# Reading a minibinder interface on an SCP2 domain

The surface this binder covers is a stretch of helices with an adjoining strand, where hydrophobic side chains lie among charged ones. It belongs to an SCP2 sterol-binding domain-containing protein from the Asgard archaea, and the binder is a helical miniprotein of 66 residues. All structures and binding changes here come from computation, and none was measured in a laboratory.

Target: MGTKEQVISALQKWAKKIEDPEVSDRFEDWSKTVQFTMKDLTAHFKFIIENQKARIEEGLDEAPSMSVITTSDIIIGITEGAIDPMEAFMNGDLEAKGNLPDLTKLEVLMDVDDED

Starting binder: PSVEELVAEFIRLARERPEEIDYILADFLIEHVGITDFSNADGLTPEKKELFRELWRAHRELLREQ

The predicted pose of the binder on its target:
Amino acid sequence: MGTKEQVISALQKWAKKIEDPEVSDRFEDWSKTVQFTMKDLTAHFKFIIENQKARIEEGLDEAPSMSVITTSDIIIGITEGAIDPMEAFMNGDLEAKGNLPDLTKLEVLMDVDDED
Amino acid sequence: PSVEELVAEFIRLARERPEEIDYILADFLIEHVGITDFSNADGLTPEKKELFRELWRAHRELLREQ
């Protein structure tokens, strides 16, 4: 079981990846909030994307654009490239609700090596 | 259509309109896999799961090309 600090650190890796010049153009004019819920920690994190940047705030957003429900070890594994988010979904270890094109756009953050 | 044929069609469309790749994938997931988000995989047959995996892999490979 991970800690809140480890989850925040993992989400910060994705926030940094959004600012990567090879990724950031995909988020032009795209402002969304992803609510992350860690069931094992009973904790909520807001992943706020705007102006081609992202920030993390602990807490519950009452009207997020997308909602991801998982556990701390799963989200850490995904951000480290050890777990494929699609396989986590298939195994029942991760749920994500929201507009499907928005959810598929987030894939660029997940274990996509920027090896252009 | 077979999994292979559907994946080939996805790749063709995505290469034709690369700026729409996320919308193209979403359309294939809705129409051929039968999901509208990632909230529940329990209703997917093995064939639908295979298609989803192959579309997901193709999408990832195309993103790496761009």

Each mutant is made from the running best, initially the starting binder, and compared with it. Substitutions are always in the binder. Residues numbered above 66 belong to the target, and the rest belong to the binder unless stated otherwise.

## The loop between helices 2 and 3

Problem: Loop residue Thr36 only grazes Gly98 and Leu100. What does Thr36Asp do?

Solution: Predicted binding is about the same, and the substitution is not kept. Aspartate makes the same faint contacts, probably too peripheral for its charge to matter. A new hydrogen bond from Gln66 to the target's Arg26 brings no evident benefit.

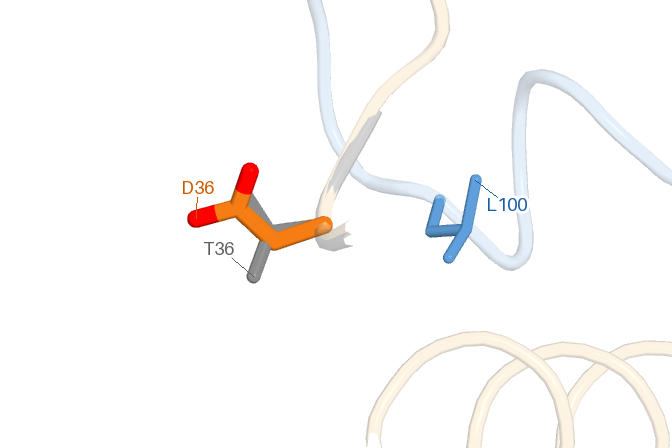
Thr36Asp near Leu100, with the old side chain gray, the new one orange and target residues blue. Only one of the repeated predictions is pictured each time, with dashes for its possible hydrogen bonds; the text goes by what most predictions agree on, which may be fewer bonds.

Problem: Phe38, in the same loop, rests against Phe89, Ala96, Leu100 and Leu103, and its backbone hydrogen-bonds to that of Ala96. How does Phe38Asn fare?

Solution: The modelled interaction gets much weaker. Asparagine loses those contacts and merely brushes Lys97, while Asp37 and Ser39 stop packing against that lysine. A small polar amide apparently cannot fill the hydrophobic patch, and the loop settles differently.

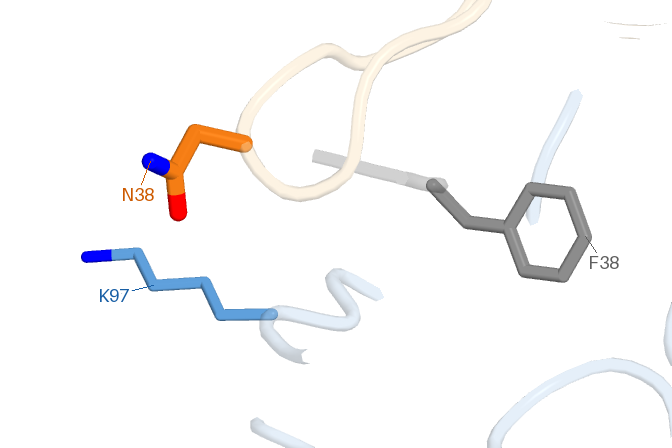
Phe38Asn beside Lys97, with the old binder laid onto the new pose.

## Helix 3 and the loops

Problem: Trp56, on helix 3, hydrogen-bonds to Asp84 and lies against Met86 and Glu107. What follows from Trp56Phe?

Solution: Predicted binding is stronger, and this mutant becomes the running best. Phenylalanine gives up the hydrogen bond but keeps the other contacts and adds Thr104. Elsewhere, Phe38 reaches Met86 and Asp22 reaches Pro101, although His59 loses its hydrogen bond to Glu107. The smaller ring may let the surrounding surfaces fit more closely.

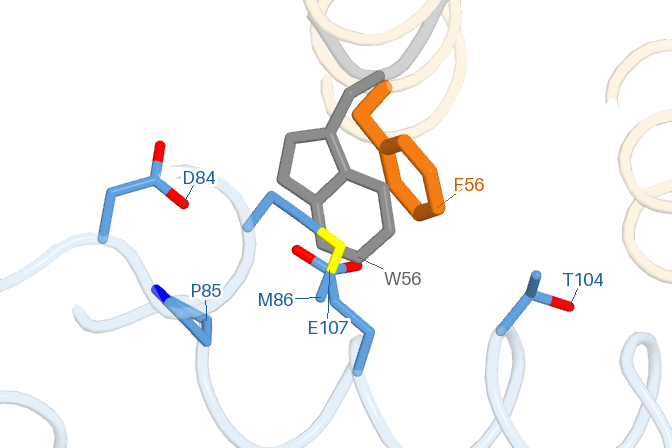
Trp56Phe among Asp84, Met86, Thr104 and Glu107.

Problem: Ala41 sits in the loop before helix 3, touching Phe89 and Met90. Does Ala41Pro change anything?

Solution: The prediction hardly moves, so alanine stays. Proline touches the same residues, which suggests that this spot accepts either compact nonpolar side chain and gains little from a stiffer backbone.

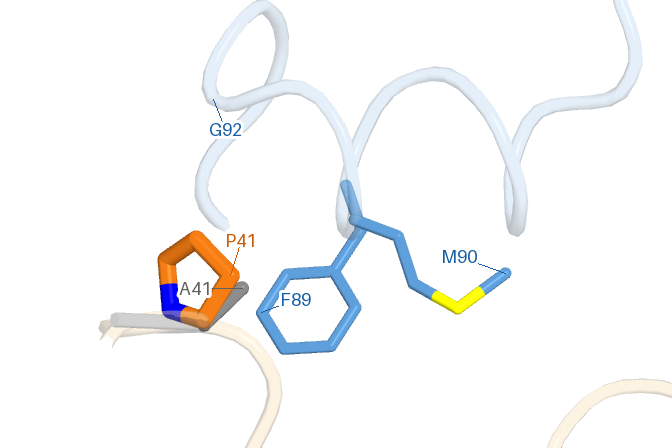
Ala41Pro next to Phe89, Met90 and Gly92.

Problem: Thr36 still skims Gly98 and Leu100. What is expected of Thr36Val, which trades its hydroxyl for a methyl group?

Solution: It is expected neither to help nor to hurt, and is set aside. Valine makes no firmer contact. With aspartate also neutral, this position seems too far out for polarity to count.

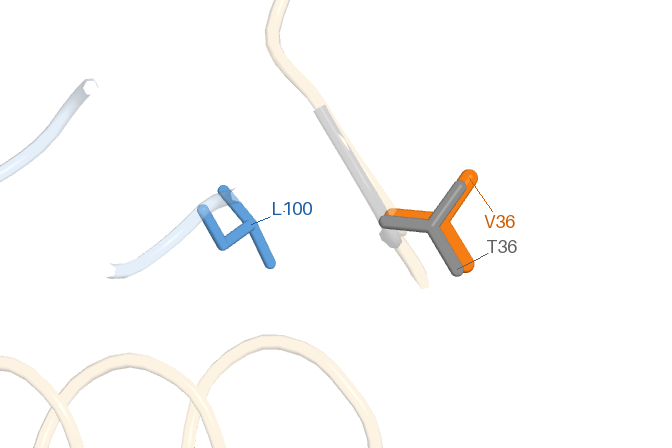
Thr36Val near Leu100.

Problem: Phe56 contacts Met86, Thr104 and Glu107, while its neighbor Arg57 has no lasting contact with the target. How does Phe56Trp + Arg57Ala compare?

Solution: This is a predicted loss, and the running best stands. Tryptophan regains the hydrogen bond to Asp84 but loses Thr104, and the contacts of Phe38 with Met86 and Asp22 with Pro101 disappear. Ala57 makes no steady contact. Since this mirrors the earlier single substitution, the larger ring is the likely cause.

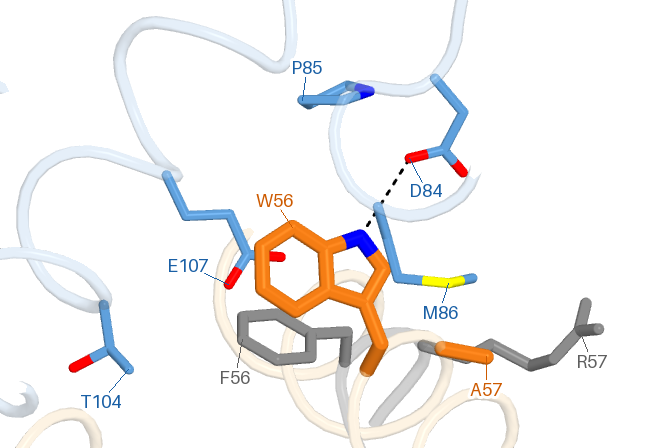
Phe56Trp + Arg57Ala, with Asp84, Met86, Thr104 and Glu107 drawn.

Problem: Arg17 lies in an earlier loop with no stable target contact, and Ala41 meets Phe89 and Met90. What does Arg17Glu + Ala41Pro do?

Solution: Predicted binding is essentially unchanged, and neither substitution is kept. Glu17 also stays clear of the target, which probably makes the charge reversal harmless. Pro41 keeps alanine's partners, and the loss of the backbone hydrogen bond between Ser39 and Ala96 carries no clear net cost.

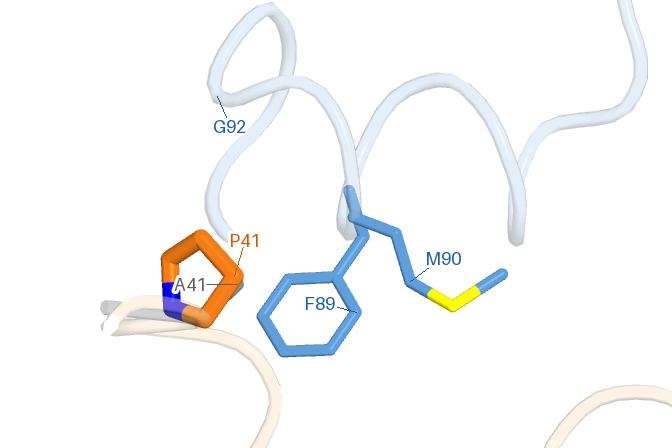
Ala41Pro beside Phe89, Met90 and Gly92.

Problem: Loop residue Glu20 makes no steady contact, and His59 on helix 3 now only brushes Thr104 and Glu107. What comes of Glu20Ala + His59Lys?

Solution: The modelled interaction gets stronger, and both substitutions enter the running best. Lys59 forms a salt bridge with Glu107 and a hydrogen bond to the Thr104 backbone, and Asp22 gains a hydrogen bond to the Lys105 backbone. Ala20 remains out of contact. A long, positive side chain plausibly suits this acidic edge, but neither substitution is tested alone, so the gain belongs to the pair.

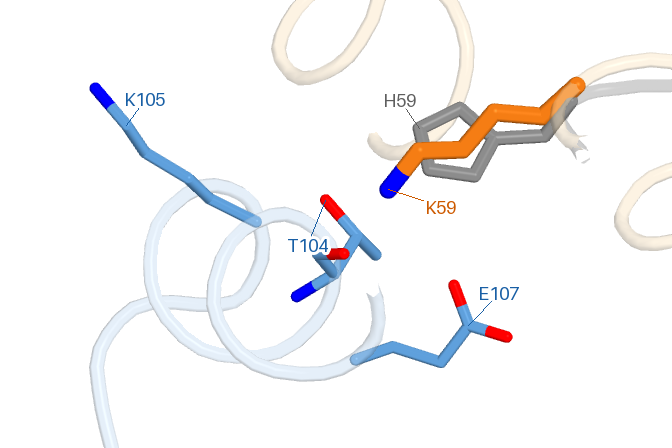
His59Lys with Thr104, Lys105 and Glu107.

## Helix 2 and its flanking loops

Problem: Leu25, on helix 2, leans against Thr104, not far from Glu107. How does Leu25Lys fare?

Solution: Predicted binding is weaker, so leucine stays. Lysine still touches Thr104 and even forms a salt bridge with Glu107. However, Phe56 loses Thr104, Phe38 loses Met86, and Asp22 loses its hydrogen bond to the Lys105 backbone. The new charge pair seems to cost more in surrounding fit than it returns, perhaps because Lys59 already pairs with Glu107.

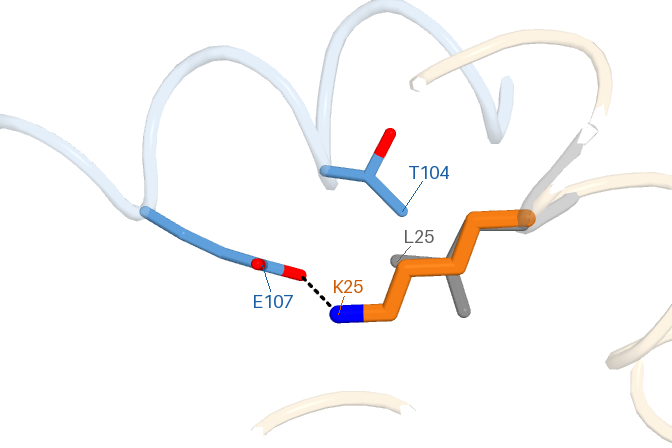
Leu25Lys near Thr104 and Glu107.

Problem: Arg17 still has no regular partner on the target. What is the effect of Arg17Asn?

Solution: There is no appreciable predicted change, and arginine remains. Asparagine finds no partner either, consistent with a position outside the interface.

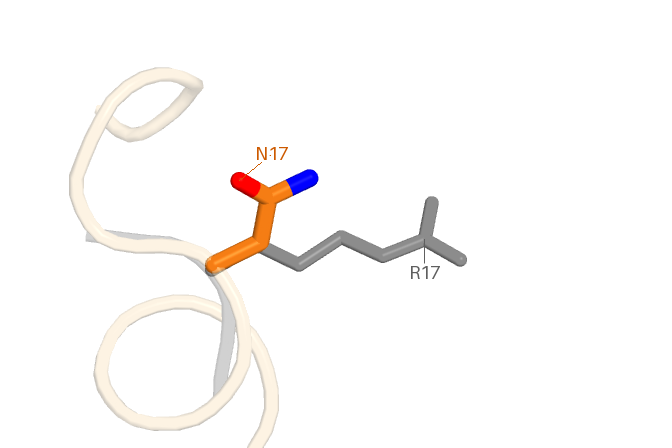
Arg17Asn, with no target residue close enough to be drawn.

Problem: Phe38 now touches Met86 as well as Phe89, Ala96, Leu100 and Leu103, with Lys97 nearby. What happens with Phe38Glu?

Solution: The result is a large predicted loss. Glutamate leaves the patch and lies against Lys97, and the backbone hydrogen bonds from positions 38 and 39 to Ala96 both vanish. Ile35 picks up Phe89 and Leu100 without making up the difference. Burying a carboxylate among hydrophobic side chains is costly, which probably explains the rearrangement.

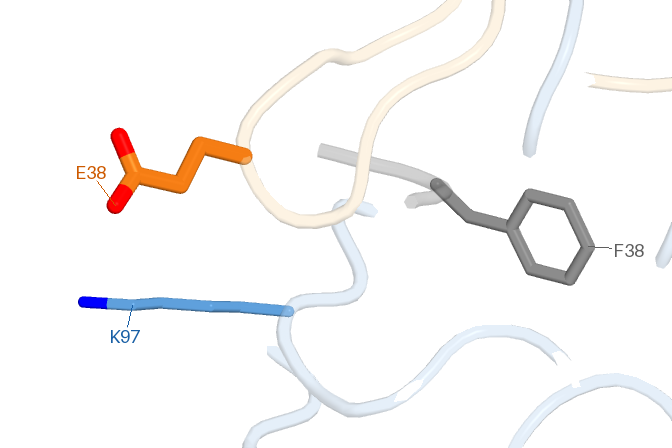
Phe38Glu beside Lys97, with the old binder superimposed on the new pose.

Problem: Ser39 makes a backbone hydrogen bond with Ala96 and touches Lys97 on the target's strand. What does Ser39Tyr bring?

Solution: The substitution is expected to hurt and is dropped. Tyrosine preserves both interactions and adds contact with Glu95, so the contacts do not explain the loss. One possibility is that a bulky ring suits this loop less well than serine.

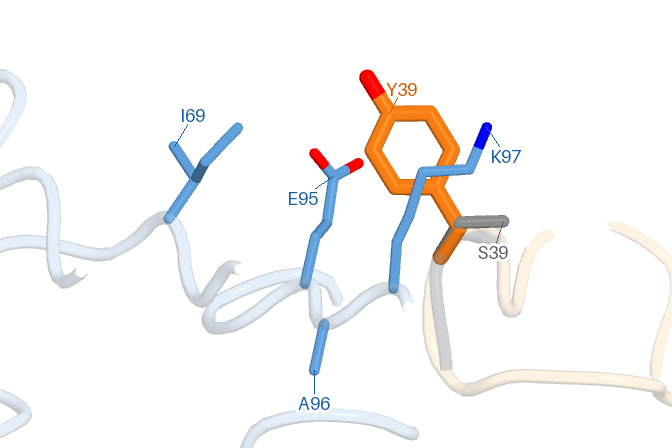
Ser39Tyr with Ile69, Glu95, Ala96 and Lys97.

Problem: Ala41 contacts Phe89 and Met90, whereas Arg57 holds no steady contact. How does Ala41Pro + Arg57Ala turn out?

Solution: Predicted binding stays level, and the running best is unchanged. Proline again takes over alanine's contacts, Ala57 makes none, and Arg53 adds some packing against Glu87. Arg57 thus appears dispensable, which supports attributing the loss in Phe56Trp + Arg57Ala to tryptophan.

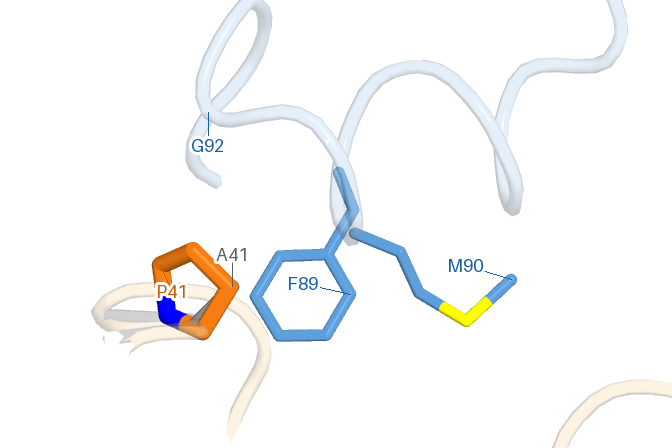
Ala41Pro with Phe89, Met90 and Gly92.

Problem: Ile30, on helix 2, rests against Leu100, and Ala41 against Phe89 and Met90. What about Ile30Val + Ala41Pro?

Solution: The modelled interaction is about as strong as before, and the pair is not kept. The shorter valine only just reaches Leu100, while proline keeps its usual partners. Ala26, Leu29 and Phe38 also cover Leu100, which may make the missing carbon unimportant.

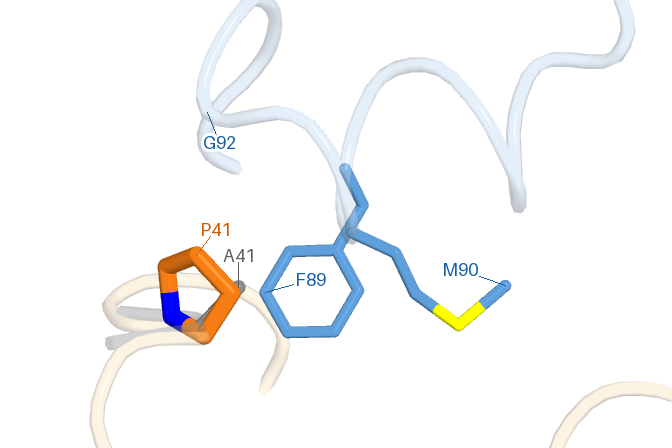
Ala41Pro close to Phe89, Met90 and Gly92.

## The patch around Phe89 and its rim

Problem: Phe38 spans the patch from Met86 to Leu103 and hydrogen-bonds to Ala96 through its backbone, while Ala41 adjoins Phe89 and Met90. What does Phe38Leu + Ala41Trp do?

Solution: Predicted binding is far weaker, and both are discarded. Leucine retains Phe89, Leu100 and Leu103 but loses Met86 and Ala96, including the hydrogen bond. Tryptophan touches the same residues as alanine, and Asp22 and Asp37 lose contacts. Leucine may be too short, tryptophan may crowd the loop, or both; this mutant cannot separate them.

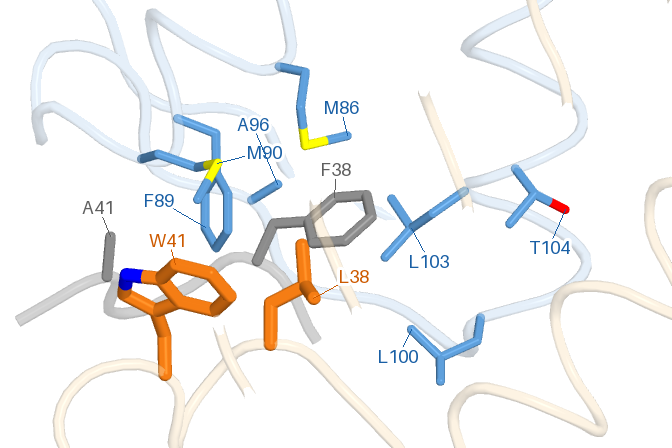
Phe38Leu + Ala41Trp among Met86, Phe89, Met90, Ala96, Leu100 and Leu103.

Problem: Asp22, on helix 2, touches Pro101 and hydrogen-bonds to Thr104 and the Lys105 backbone. Phe38 occupies the hydrophobic patch. How does Asp22Glu + Phe38Met compare?

Solution: The prediction shows neither gain nor loss, so the running best holds. Methionine reproduces all of phenylalanine's contacts, including the backbone hydrogen bond. Glu22 gives up Pro101 and the hydrogen bonds but forms a salt bridge with Lys105. A long, flexible hydrophobic chain can apparently stand in for the ring, at least in this pairing.

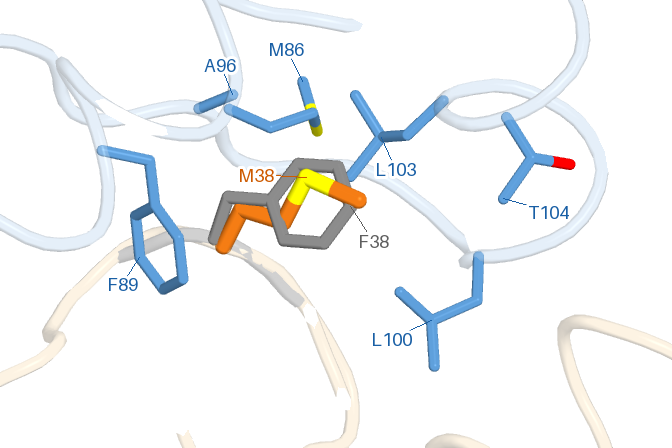
Phe38Met among Met86, Phe89, Ala96, Leu100, Leu103 and Thr104.

Problem: Leu63, near the end of helix 3, lies against the target's Arg26. What follows from Leu63Glu?

Solution: Predicted binding is much the same, and leucine stays. Glu63 keeps that contact and adds a backbone hydrogen bond to the arginine, while Arg64 forms a salt bridge with Asp111. The new carboxylate also sits near Glu107, so repulsion may offset these additions.

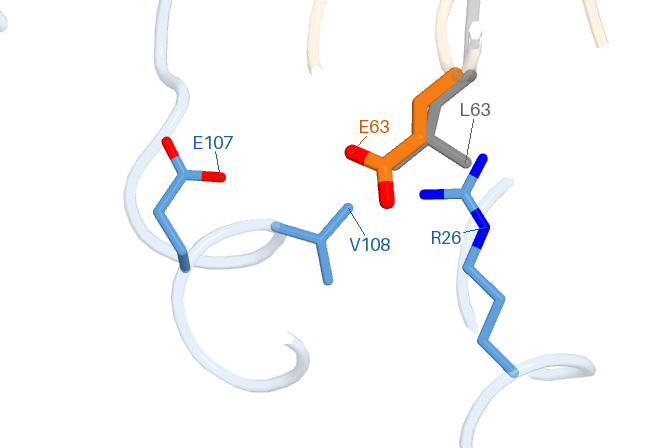
Leu63Glu near the target's Arg26, Glu107 and Val108.

Problem: Lys49, on helix 3, lies along Met90 and hydrogen-bonds to its backbone. What does Lys49Arg change?

Solution: The modelled interaction holds steady, and the substitution is not adopted. Arginine makes the same contacts, probably because either residue offers a long stem and a hydrogen-bond donor at its tip.

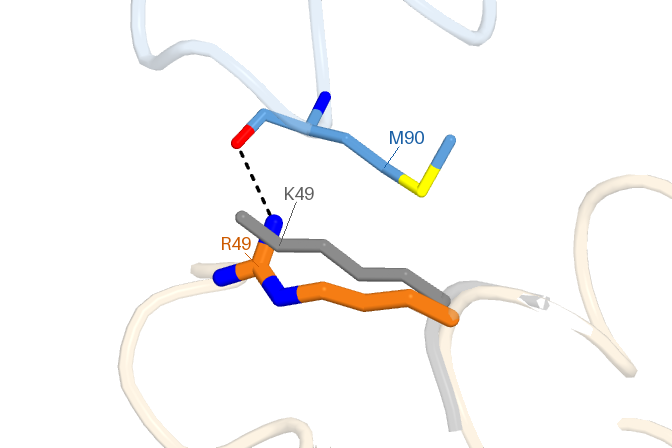
Lys49Arg beside Met90.

## What the target asks of a binder

The best design overall carries Glu20Ala + Trp56Phe + His59Lys. Its predicted binding is far stronger than that of the starting binder, and its interface is modelled with confidence.

Final binder: PSVEELVAEFIRLARERPEAIDYILADFLIEHVGITDFSNADGLTPEKKELFRELFRAKRELLREQ

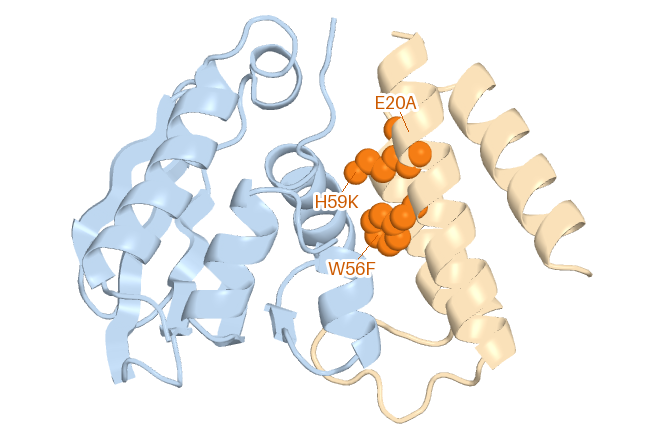
The final complex, with the target pale blue, the binder pale orange and the side chains that differ from the start as orange spheres.

Above all, the predictions favor a large hydrophobic side chain at position 38, reaching Met86, Phe89, Ala96, Leu100 and Leu103 while its backbone pairs with Ala96. Phenylalanine does this, as does methionine alongside Asp22Glu. Phe52 also covers Met86, Phe89 and Met90, though it is never varied. At position 56, phenylalanine is preferred to tryptophan despite the lost hydrogen bond.

Around this core, the predictions favor leucine at 25, serine at 39 and alanine or proline at 41. Lysine at 59, introduced together with Ala20, complements Glu107. The final model also pairs Arg53 with Glu87 and Arg60 with Asp84 and Glu107, and places Asp22 against Thr104 and Lys105. Positions 17, 36, 49, 57 and 63 tolerate the substitutions tried.

The changes to avoid, according to these predictions, are asparagine or glutamate at 38, Leu38 combined with Trp41, tyrosine at 39 and lysine at 25. On this surface, an extra salt bridge or hydrogen bond is not expected to pay if it disturbs the packing around Met86 and Thr104.